# Editing a minibinder against a DUF2922 domain-containing protein

The target was a DUF2922 domain-containing protein from Bacillaceae.

Target sequence: MSTRNLEMRFQNDENRTVTVRVPNPREDVTAEEISTVMDDILTHNVLSGTAHTIHTKVGARIVSRDIEDIAIP

Starting minibinder: MRYSIYVLLLSKKPMIFFYEEVNSIEEAIEVVKEILKKYGEKGTFVLLVPQGKGEKPDVFTAYSPKTQLKLLKEELAEEKANQ

Predicted starting complex, target first:
Amino acid sequence: MSTRNLEMRFQNDENRTVTVRVPNPREDVTAEEISTVMDDILTHNVLSGTAHTIHTKVGARIVSRDIEDIAIP
Amino acid sequence: MRYSIYVLLLSKKPMIFFYEEVNSIEEAIEVVKEILKKYGEKGTFVLLVPQGKGEKPDVFTAYSPKTQLKLLKEELAEEKANQ
Repeated sequence: MSTRNLEMRFQNDENRTVTVRVPNPREDVTAEEISTVMDDILTHNVLSGTAHTIHTKVGARIVSRDIEDIAIP
Repeated sequence: MRYSIYVLLLSKKPMIFFYEEVNSIEEAIEVVKEILKKYGEKGTFVLLVPQGKGEKPDVFTAYSPKTQLKLLKEELAEEKANQ
């Protein structure tokens, strides 16, 4: 069994990384589409409060995890 | 507790938009049910952003509508158990 998580990473006013994770994104999502969503998140202050104002796209990644269950008698 | 609810679509034209602000877990459940009916499960993600004073998390997960409903129902059950 495998799972994929899209991680969109931003930097806030405290130089801390803030991540928006999307489980099981569309397999054919493109970097351009991801960058557009990240720009929208910044423009609309989706995650902002005075302590967490984000201002910069750090990057995006897909984190994949494979799990093989082992049956125990 | 209060949430601002955003919808993230990763379908044909990816977008994120504000949907509604709610004042309780019960209201959040009803709103997410509405989102599921309107946009469906596949390619739809719901971001719940806590509102109020206090430490904001460094990681926000935009779960699908069905997964958010499961999590919200678990949260509601836990809240009632602590009364």

All structures and binding outcomes here came from computed models of the complex, and none was measured.

1. The starting binder served as the first parent sequence and received Phe45Tyr + Val49Leu. In its third strand, Phe45 had rested on target Val22 and Val49 on target Leu47. The pair rendered the binder neither more nor less potent in the prediction. Tyr45 added a hydrogen bond to the backbone of target Asn24, and Leu49 reached target Val46. Loop contacts with target Pro25 and Arg26 were lost, perhaps cancelling those gains.

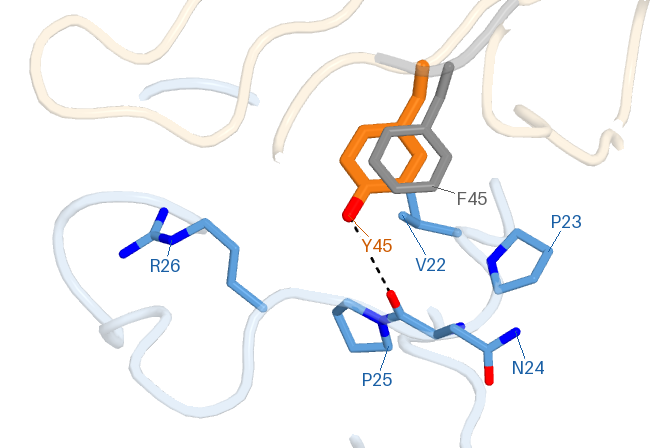
Phe45Tyr beside target Val22 to Arg26, with the old side chain in gray, the new one in orange and target residues in blue. Each close-up shows one of several predicted models, with close polar atoms joined by dashes; a bond that most other predictions lack is treated as absent in the text.

2. Leu10Lys + Tyr63Trp changed a loop leucine that touched target Pro25 and Arg26, and a fourth-strand tyrosine lying on target Pro23. The likely effect was weaker predicted binding. Trp63 kept its proline contact and Lys10 hydrogen-bonded to the backbone of target Asn24, but binder Leu8 left target Val37. A charge may have suited the leucine's site poorly, although the edits were not separated.

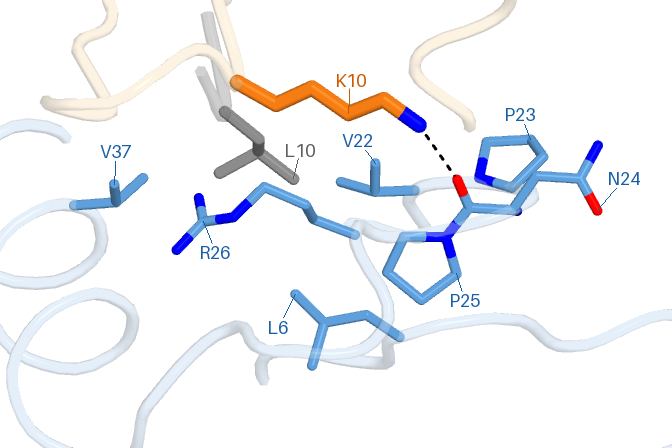
Leu10Lys with target residues including Asn24, Pro25, Arg26 and Val37.

3. In Leu47Ser + Lys56Ala, the binder's third-strand Leu47 had only grazed target Val46 and Leu47, and its loop residue Lys56 had brushed target His52. The outcome was a greatly destabilized model complex. Ala56 settled against target His52, while Ser47 made no lasting contact. These small changes hardly explained the loss; possibly the leucine had supported the binder's own sheet.

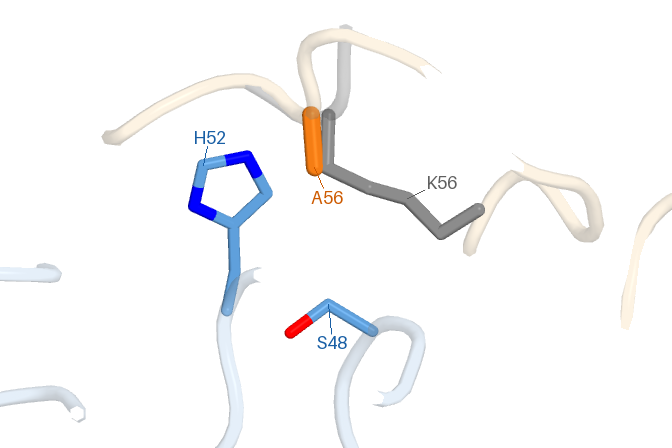
Lys56Ala near target Ser48 and His52.

4. Pro14Asp + Phe60Trp replaced a loop proline lying on target Glu33 and a fourth-strand phenylalanine set against target Val18 and Leu47. The edits made the binder less potent in the model. Trp60 kept its backbone pairing but exchanged target Val18 for Thr50, and Asp14 found no steady partner. Either an acid near target Glu33 or an oversized ring could have been responsible.

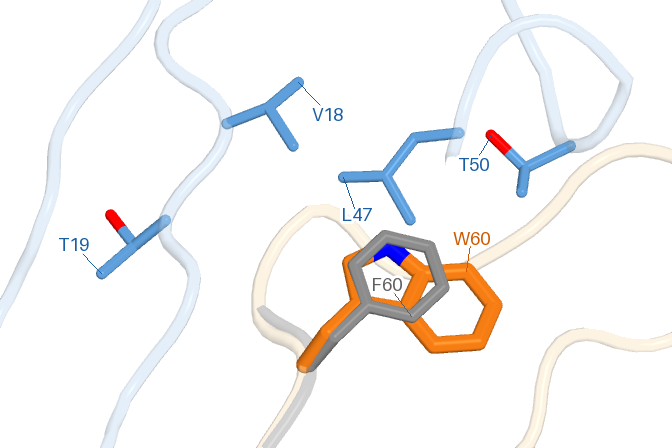
Phe60Trp among target Val18, Thr19, Leu47 and Thr50.

5. Tyr6Trp altered a first-strand residue that leaned on target Val46. The expected effect was stronger binding, and this candidate became the parent sequence. Trp6 held that valine and also reached target His44 at the end of a helix. The broader indole probably covered more of this patch, and as the only edit it could take the credit.

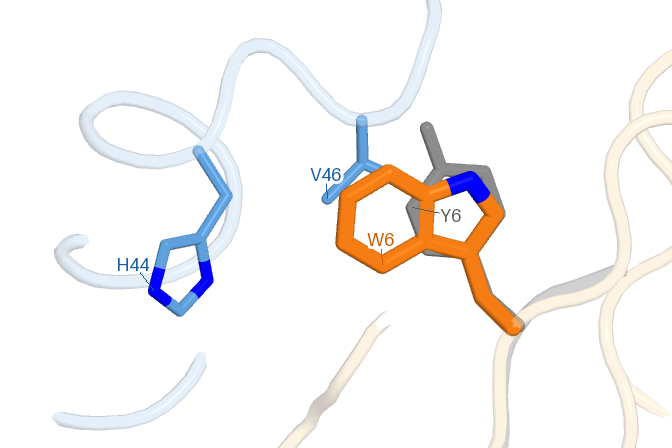
Tyr6Trp beside target His44 and Val46.

6. Glu20Asp shortened a second-strand acid that had no regular contact with the target. The modelled complex was left essentially unchanged. Asp20 found no partner either, as one might expect when the same charge is kept outside the interface.

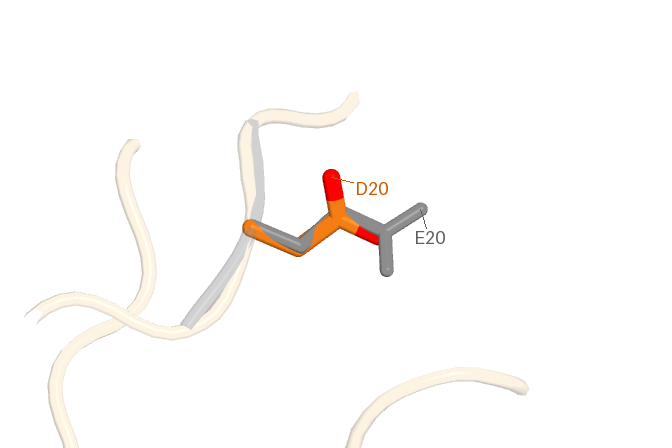
Glu20Asp, with no target residue near enough to draw.

7. Glu20Asp + Glu55Ile combined that edit with one at a loop glutamate, which also lacked a steady partner. The binder's predicted potency stayed about level. Neither new residue engaged the target, although binder Gly52, Lys56 and Pro57 picked up contacts with target Gly49, Ala51 and His52, respectively. Such contacts between loops seemed to be worth little.

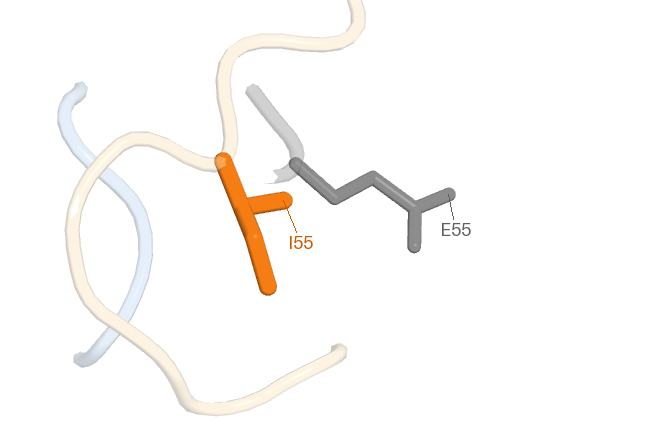
Glu55Ile, with no target residue within drawing distance.

8. Leu10Val shortened the loop residue that lay on target Pro25 and hydrogen-bonded through its backbone to target Arg26. The predicted effect was that binding weakened. Val10 kept only a glancing contact with the arginine, and a new contact between binder Phe45 and target Pro23 did not compensate. The short, beta-branched side chain probably lacked the reach to seat this loop.

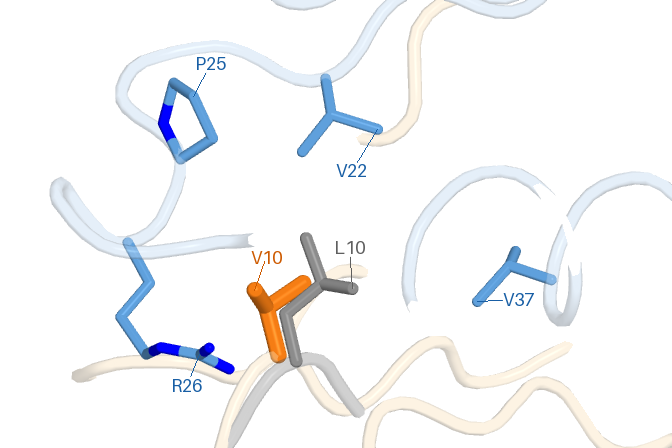
Leu10Val with target Val22, Pro25, Arg26 and Val37.

9. Glu55Ile + Pro57Ser changed the unengaged loop glutamate and a proline that skimmed target Thr50 and Ala51. The outcome was a computed complex of much the same stability. Ile55 lay against target Thr50, and the backbones of binder Ser57 and Gly52 hydrogen-bonded to target His52 and Gly49. Again, extra contacts along this loop brought no clear benefit.

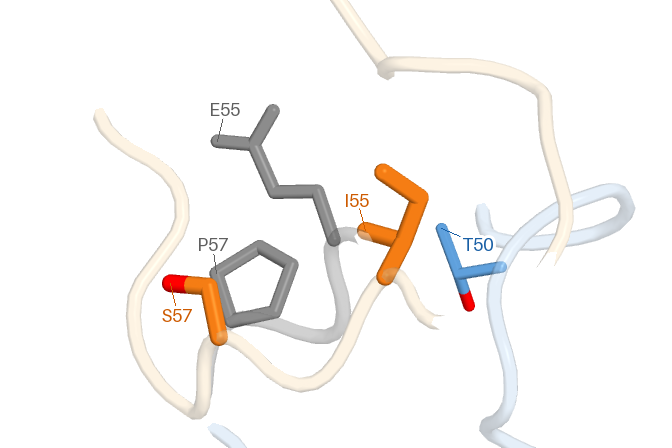
Glu55Ile + Pro57Ser near target Thr50.

10. Gly43Asp + Pro57Ser paired the same proline edit with one at a loop glycine that had no stable target contact. Together they rendered the binder more potent in the prediction, and both entered the parent sequence. Asp43 lay against target Arg26, and the Ser57 backbone bonded to target His52. Binder Leu10 reached target Val29 and binder Lys12 met target Arg26, while binder Ser11 lost its hydrogen bond to that arginine and binder Asp58 its salt bridge to target Arg16. An acid beside the arginine was a plausible source of the gain, since Pro57Ser had not helped in the previous pair, but neither edit was tested alone.

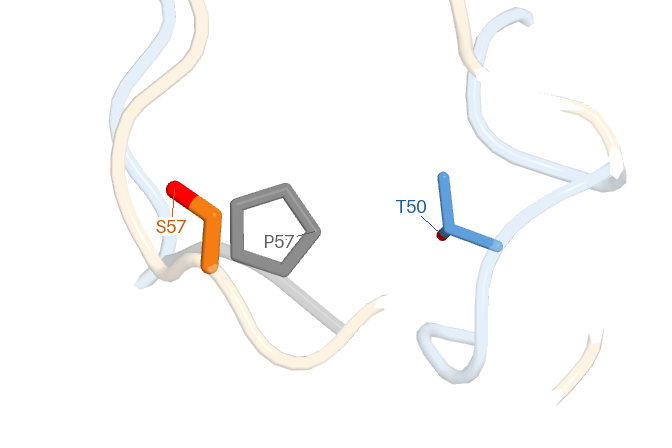
Pro57Ser near target Thr50.

11. Gln51His replaced a loop residue in marginal contact with target Gly49. The expected effect was neither stronger nor weaker binding. His51 made the same faint contact, suggesting that the target had little preference between these polar side chains.

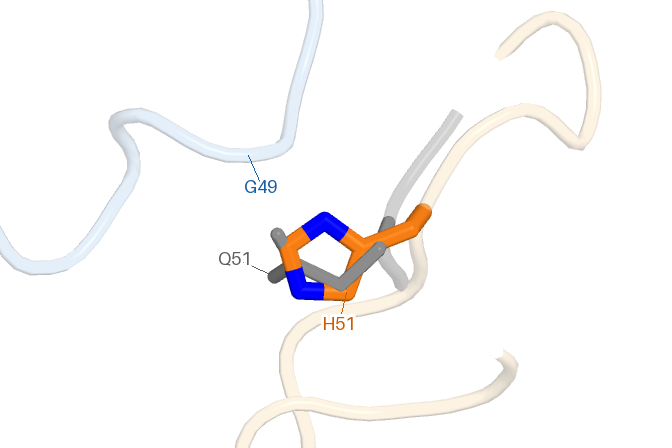
Gln51His beside target Gly49.

12. Thr61Ser removed a methyl group from a fourth-strand residue that hydrogen-bonded to target Arg21 and nestled against both Arg21 and Pro23. It left the predicted complex about as stable as before. Ser61 gave up the packing but kept the hydrogen bond, so the methyl appeared dispensable.

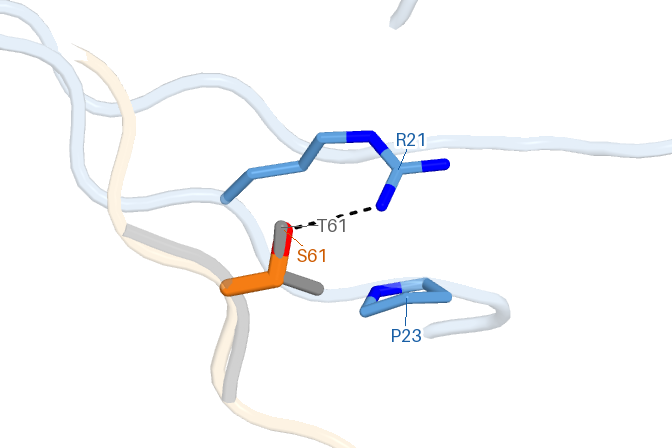
Thr61Ser with target Arg21 and Pro23.

13. In Gly52Val + Glu55Gln, the glycine had shared a backbone hydrogen bond with target Gly49, and the glutamate by now rested on target Thr50. The pair made the modelled binder neither more nor less potent. Val52 disengaged and contacts with target His52 were lost, while binder Val49, Gln55 and Lys56 gathered on target Thr50. The loop apparently traded one arrangement for a comparable one.

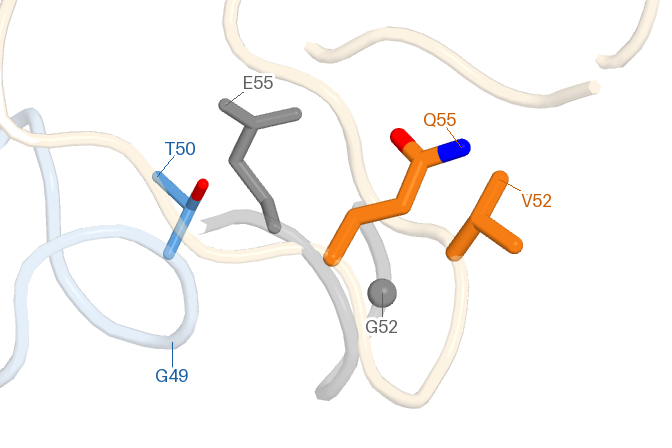
Gly52Val + Glu55Gln beside target Gly49 and Thr50.

14. Ile16His + Asp58Asn changed a second-strand isoleucine seated against target Asp40, Ile41 and Val46, and a loop aspartate whose backbone paired with target Thr19. The predicted effect was much weaker binding. Asn58 kept the pairing, and His16 kept the same neighbours while adding a backbone hydrogen bond to target His44. Contacts around target Thr50 also shifted. The likeliest cost was a polar imidazole in a largely hydrophobic site, although the charge lost at binder position 58 could have contributed.

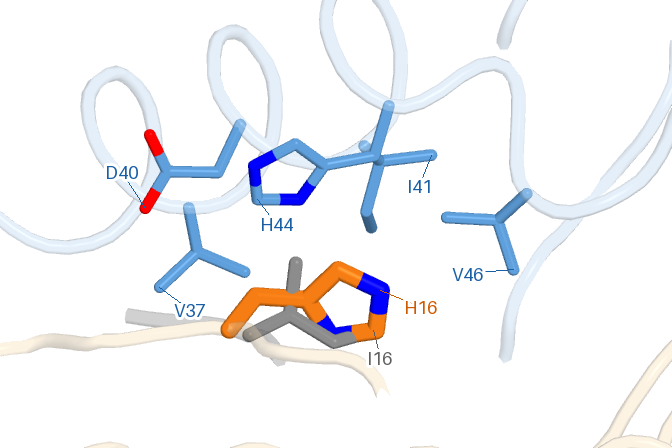
Ile16His among target Val37, Asp40, Ile41, His44 and Val46.

15. Ser57Ala removed the hydroxyl from a loop residue whose backbone bonded to target His52. The outcome was a model complex of unchanged stability, or nearly so. Ala57 preserved that bond, which needed no side-chain hydroxyl. Binder Ile16 lost its backbone bond to target Asp40 at no evident cost.

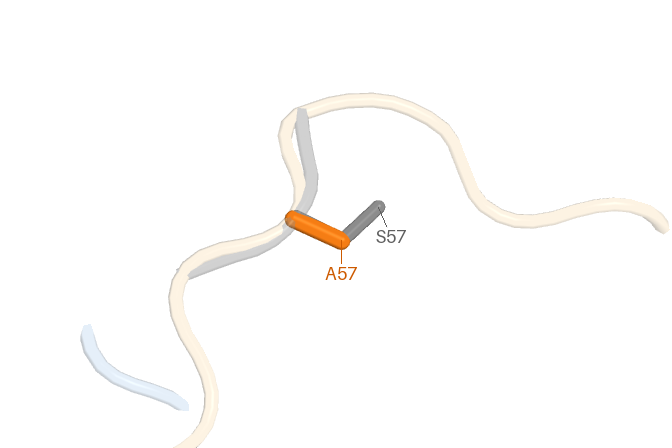
Ser57Ala, with no target residue close enough to show.

16. Leu10Met + Gly52Tyr replaced the leucine touching target Arg26 and Val29 and the glycine paired with target Gly49. The binder remained about as potent in the prediction. Both new residues kept their backbone hydrogen bonds. Binder Lys12 left target Arg26 and Asp28, while binder Lys53 engaged target Gly49 and Thr50. Methionine may have been tolerated because it was both long and nonpolar, whereas valine and lysine each lacked one of those properties.

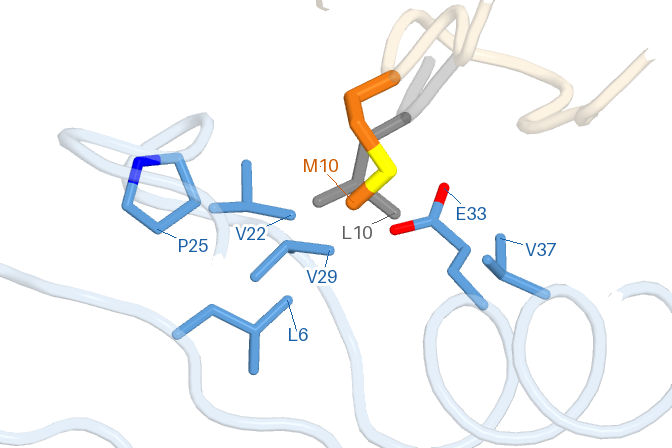
Leu10Met with target residues including Pro25, Val29 and Val37.

17. Pro14Trp + Phe45Val enlarged the proline lying on target Glu33 and Thr36 and shrank the phenylalanine covering target Val22. The expected effect was far weaker binding. Trp14 reached target Leu6, Val29 and Val37, but Val45 lost touch with the target, and binder Leu8 and Leu10 came away from target Val37 and Val29. The indole may have displaced the leucines while the valine left a cavity; their shares of the loss could not be told apart.

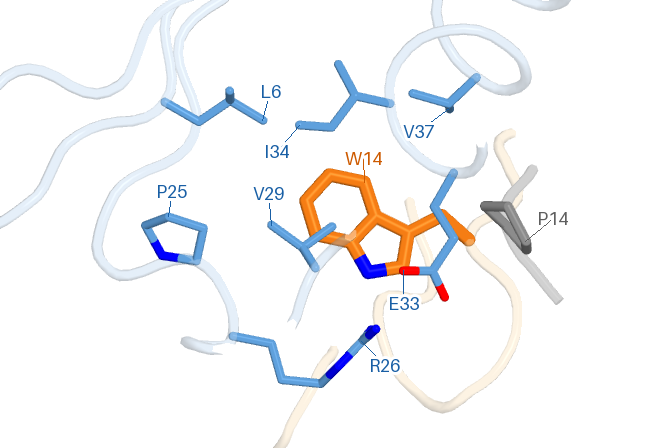
Pro14Trp with target residues including Leu6, Val29, Glu33 and Val37.

18. Asp43Gln exchanged the acid resting on target Arg26 for a longer, neutral amide. It left the computed complex about equally stable. Gln43 hydrogen-bonded to the backbone of target Asn24 and Arg26 and lay along Pro25 and Arg26, while binder Leu10 shifted from target Val29 to Pro25. A negative charge therefore seemed unnecessary here, with hydrogen bonding perhaps serving equally well.

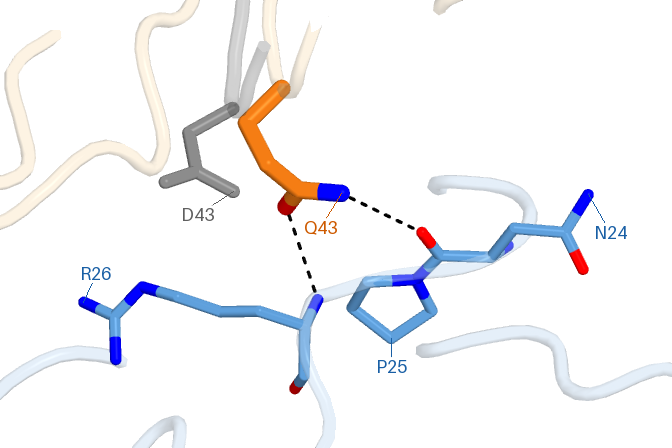
Asp43Gln beside target Asn24, Pro25 and Arg26.

19. Met15Ser trimmed a second-strand residue that only brushed target Val37 and Asp40. The edit rendered the binder neither more nor less potent in the model. Ser15 stayed just as peripheral, binder Pro14 gained target Val37, and binder Ile16 lost its backbone bond to target Asp40. The methionine had probably contributed little.

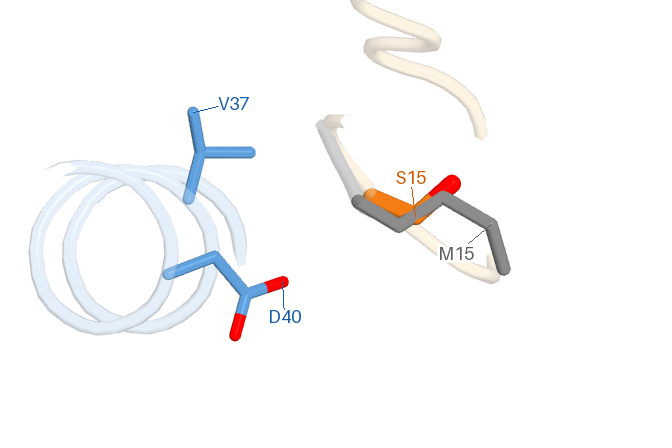
Met15Ser near target Val37 and Asp40.

The best design overall was candidate 10, which carried Tyr6Trp + Gly43Asp + Pro57Ser. It was predicted to bind far better than the starting binder, and its interface was modelled with confidence.

Final sequence: MRYSIWVLLLSKKPMIFFYEEVNSIEEAIEVVKEILKKYGEKDTFVLLVPQGKGEKSDVFTAYSPKTQLKLLKEELAEEKANQ

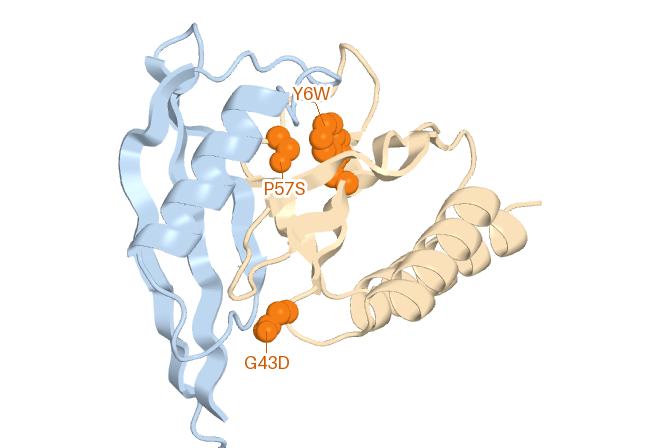
The whole final complex, with the target in pale blue, the binder in pale orange and the side chains that differ from the start as orange spheres.

For this target, the predictions favored a paired strand flanked by hydrophobic packing. The backbones of binder Asp58, Phe60 and Ala62 paired with target Thr19 and Arg21, while binder Phe60 covered target Val18 and Leu47 and binder Phe45 covered target Val22. Along the target helix and the loop after it, binder Pro14 met target Glu33 and Thr36, Leu8 met target Val37, and Ile16 met target Ile41 and Val46. The clearest preferences, each supported by a single edit, were tryptophan at binder position 6, spanning target His44 and Val46, and a long nonpolar side chain at position 10. A polar residue at binder position 43 that reached target Arg26, either aspartate or glutamine, also appeared favorable, though its benefit was never isolated.

The predictions argued against valine at binder position 10. Less directly, because these came in pairs, they also argued against lysine there, polar residues at binder positions 16 and 47, acid or bulk at 14, a small residue at 45 and tryptophan at 60. Binder positions 15, 20, 51, 52, 55, 57 and 61 tolerated the edits tried. Overall, the models favored keeping the hydrophobic side chains well fitted over collecting more contacts along the target's Gly49 to His52 loop.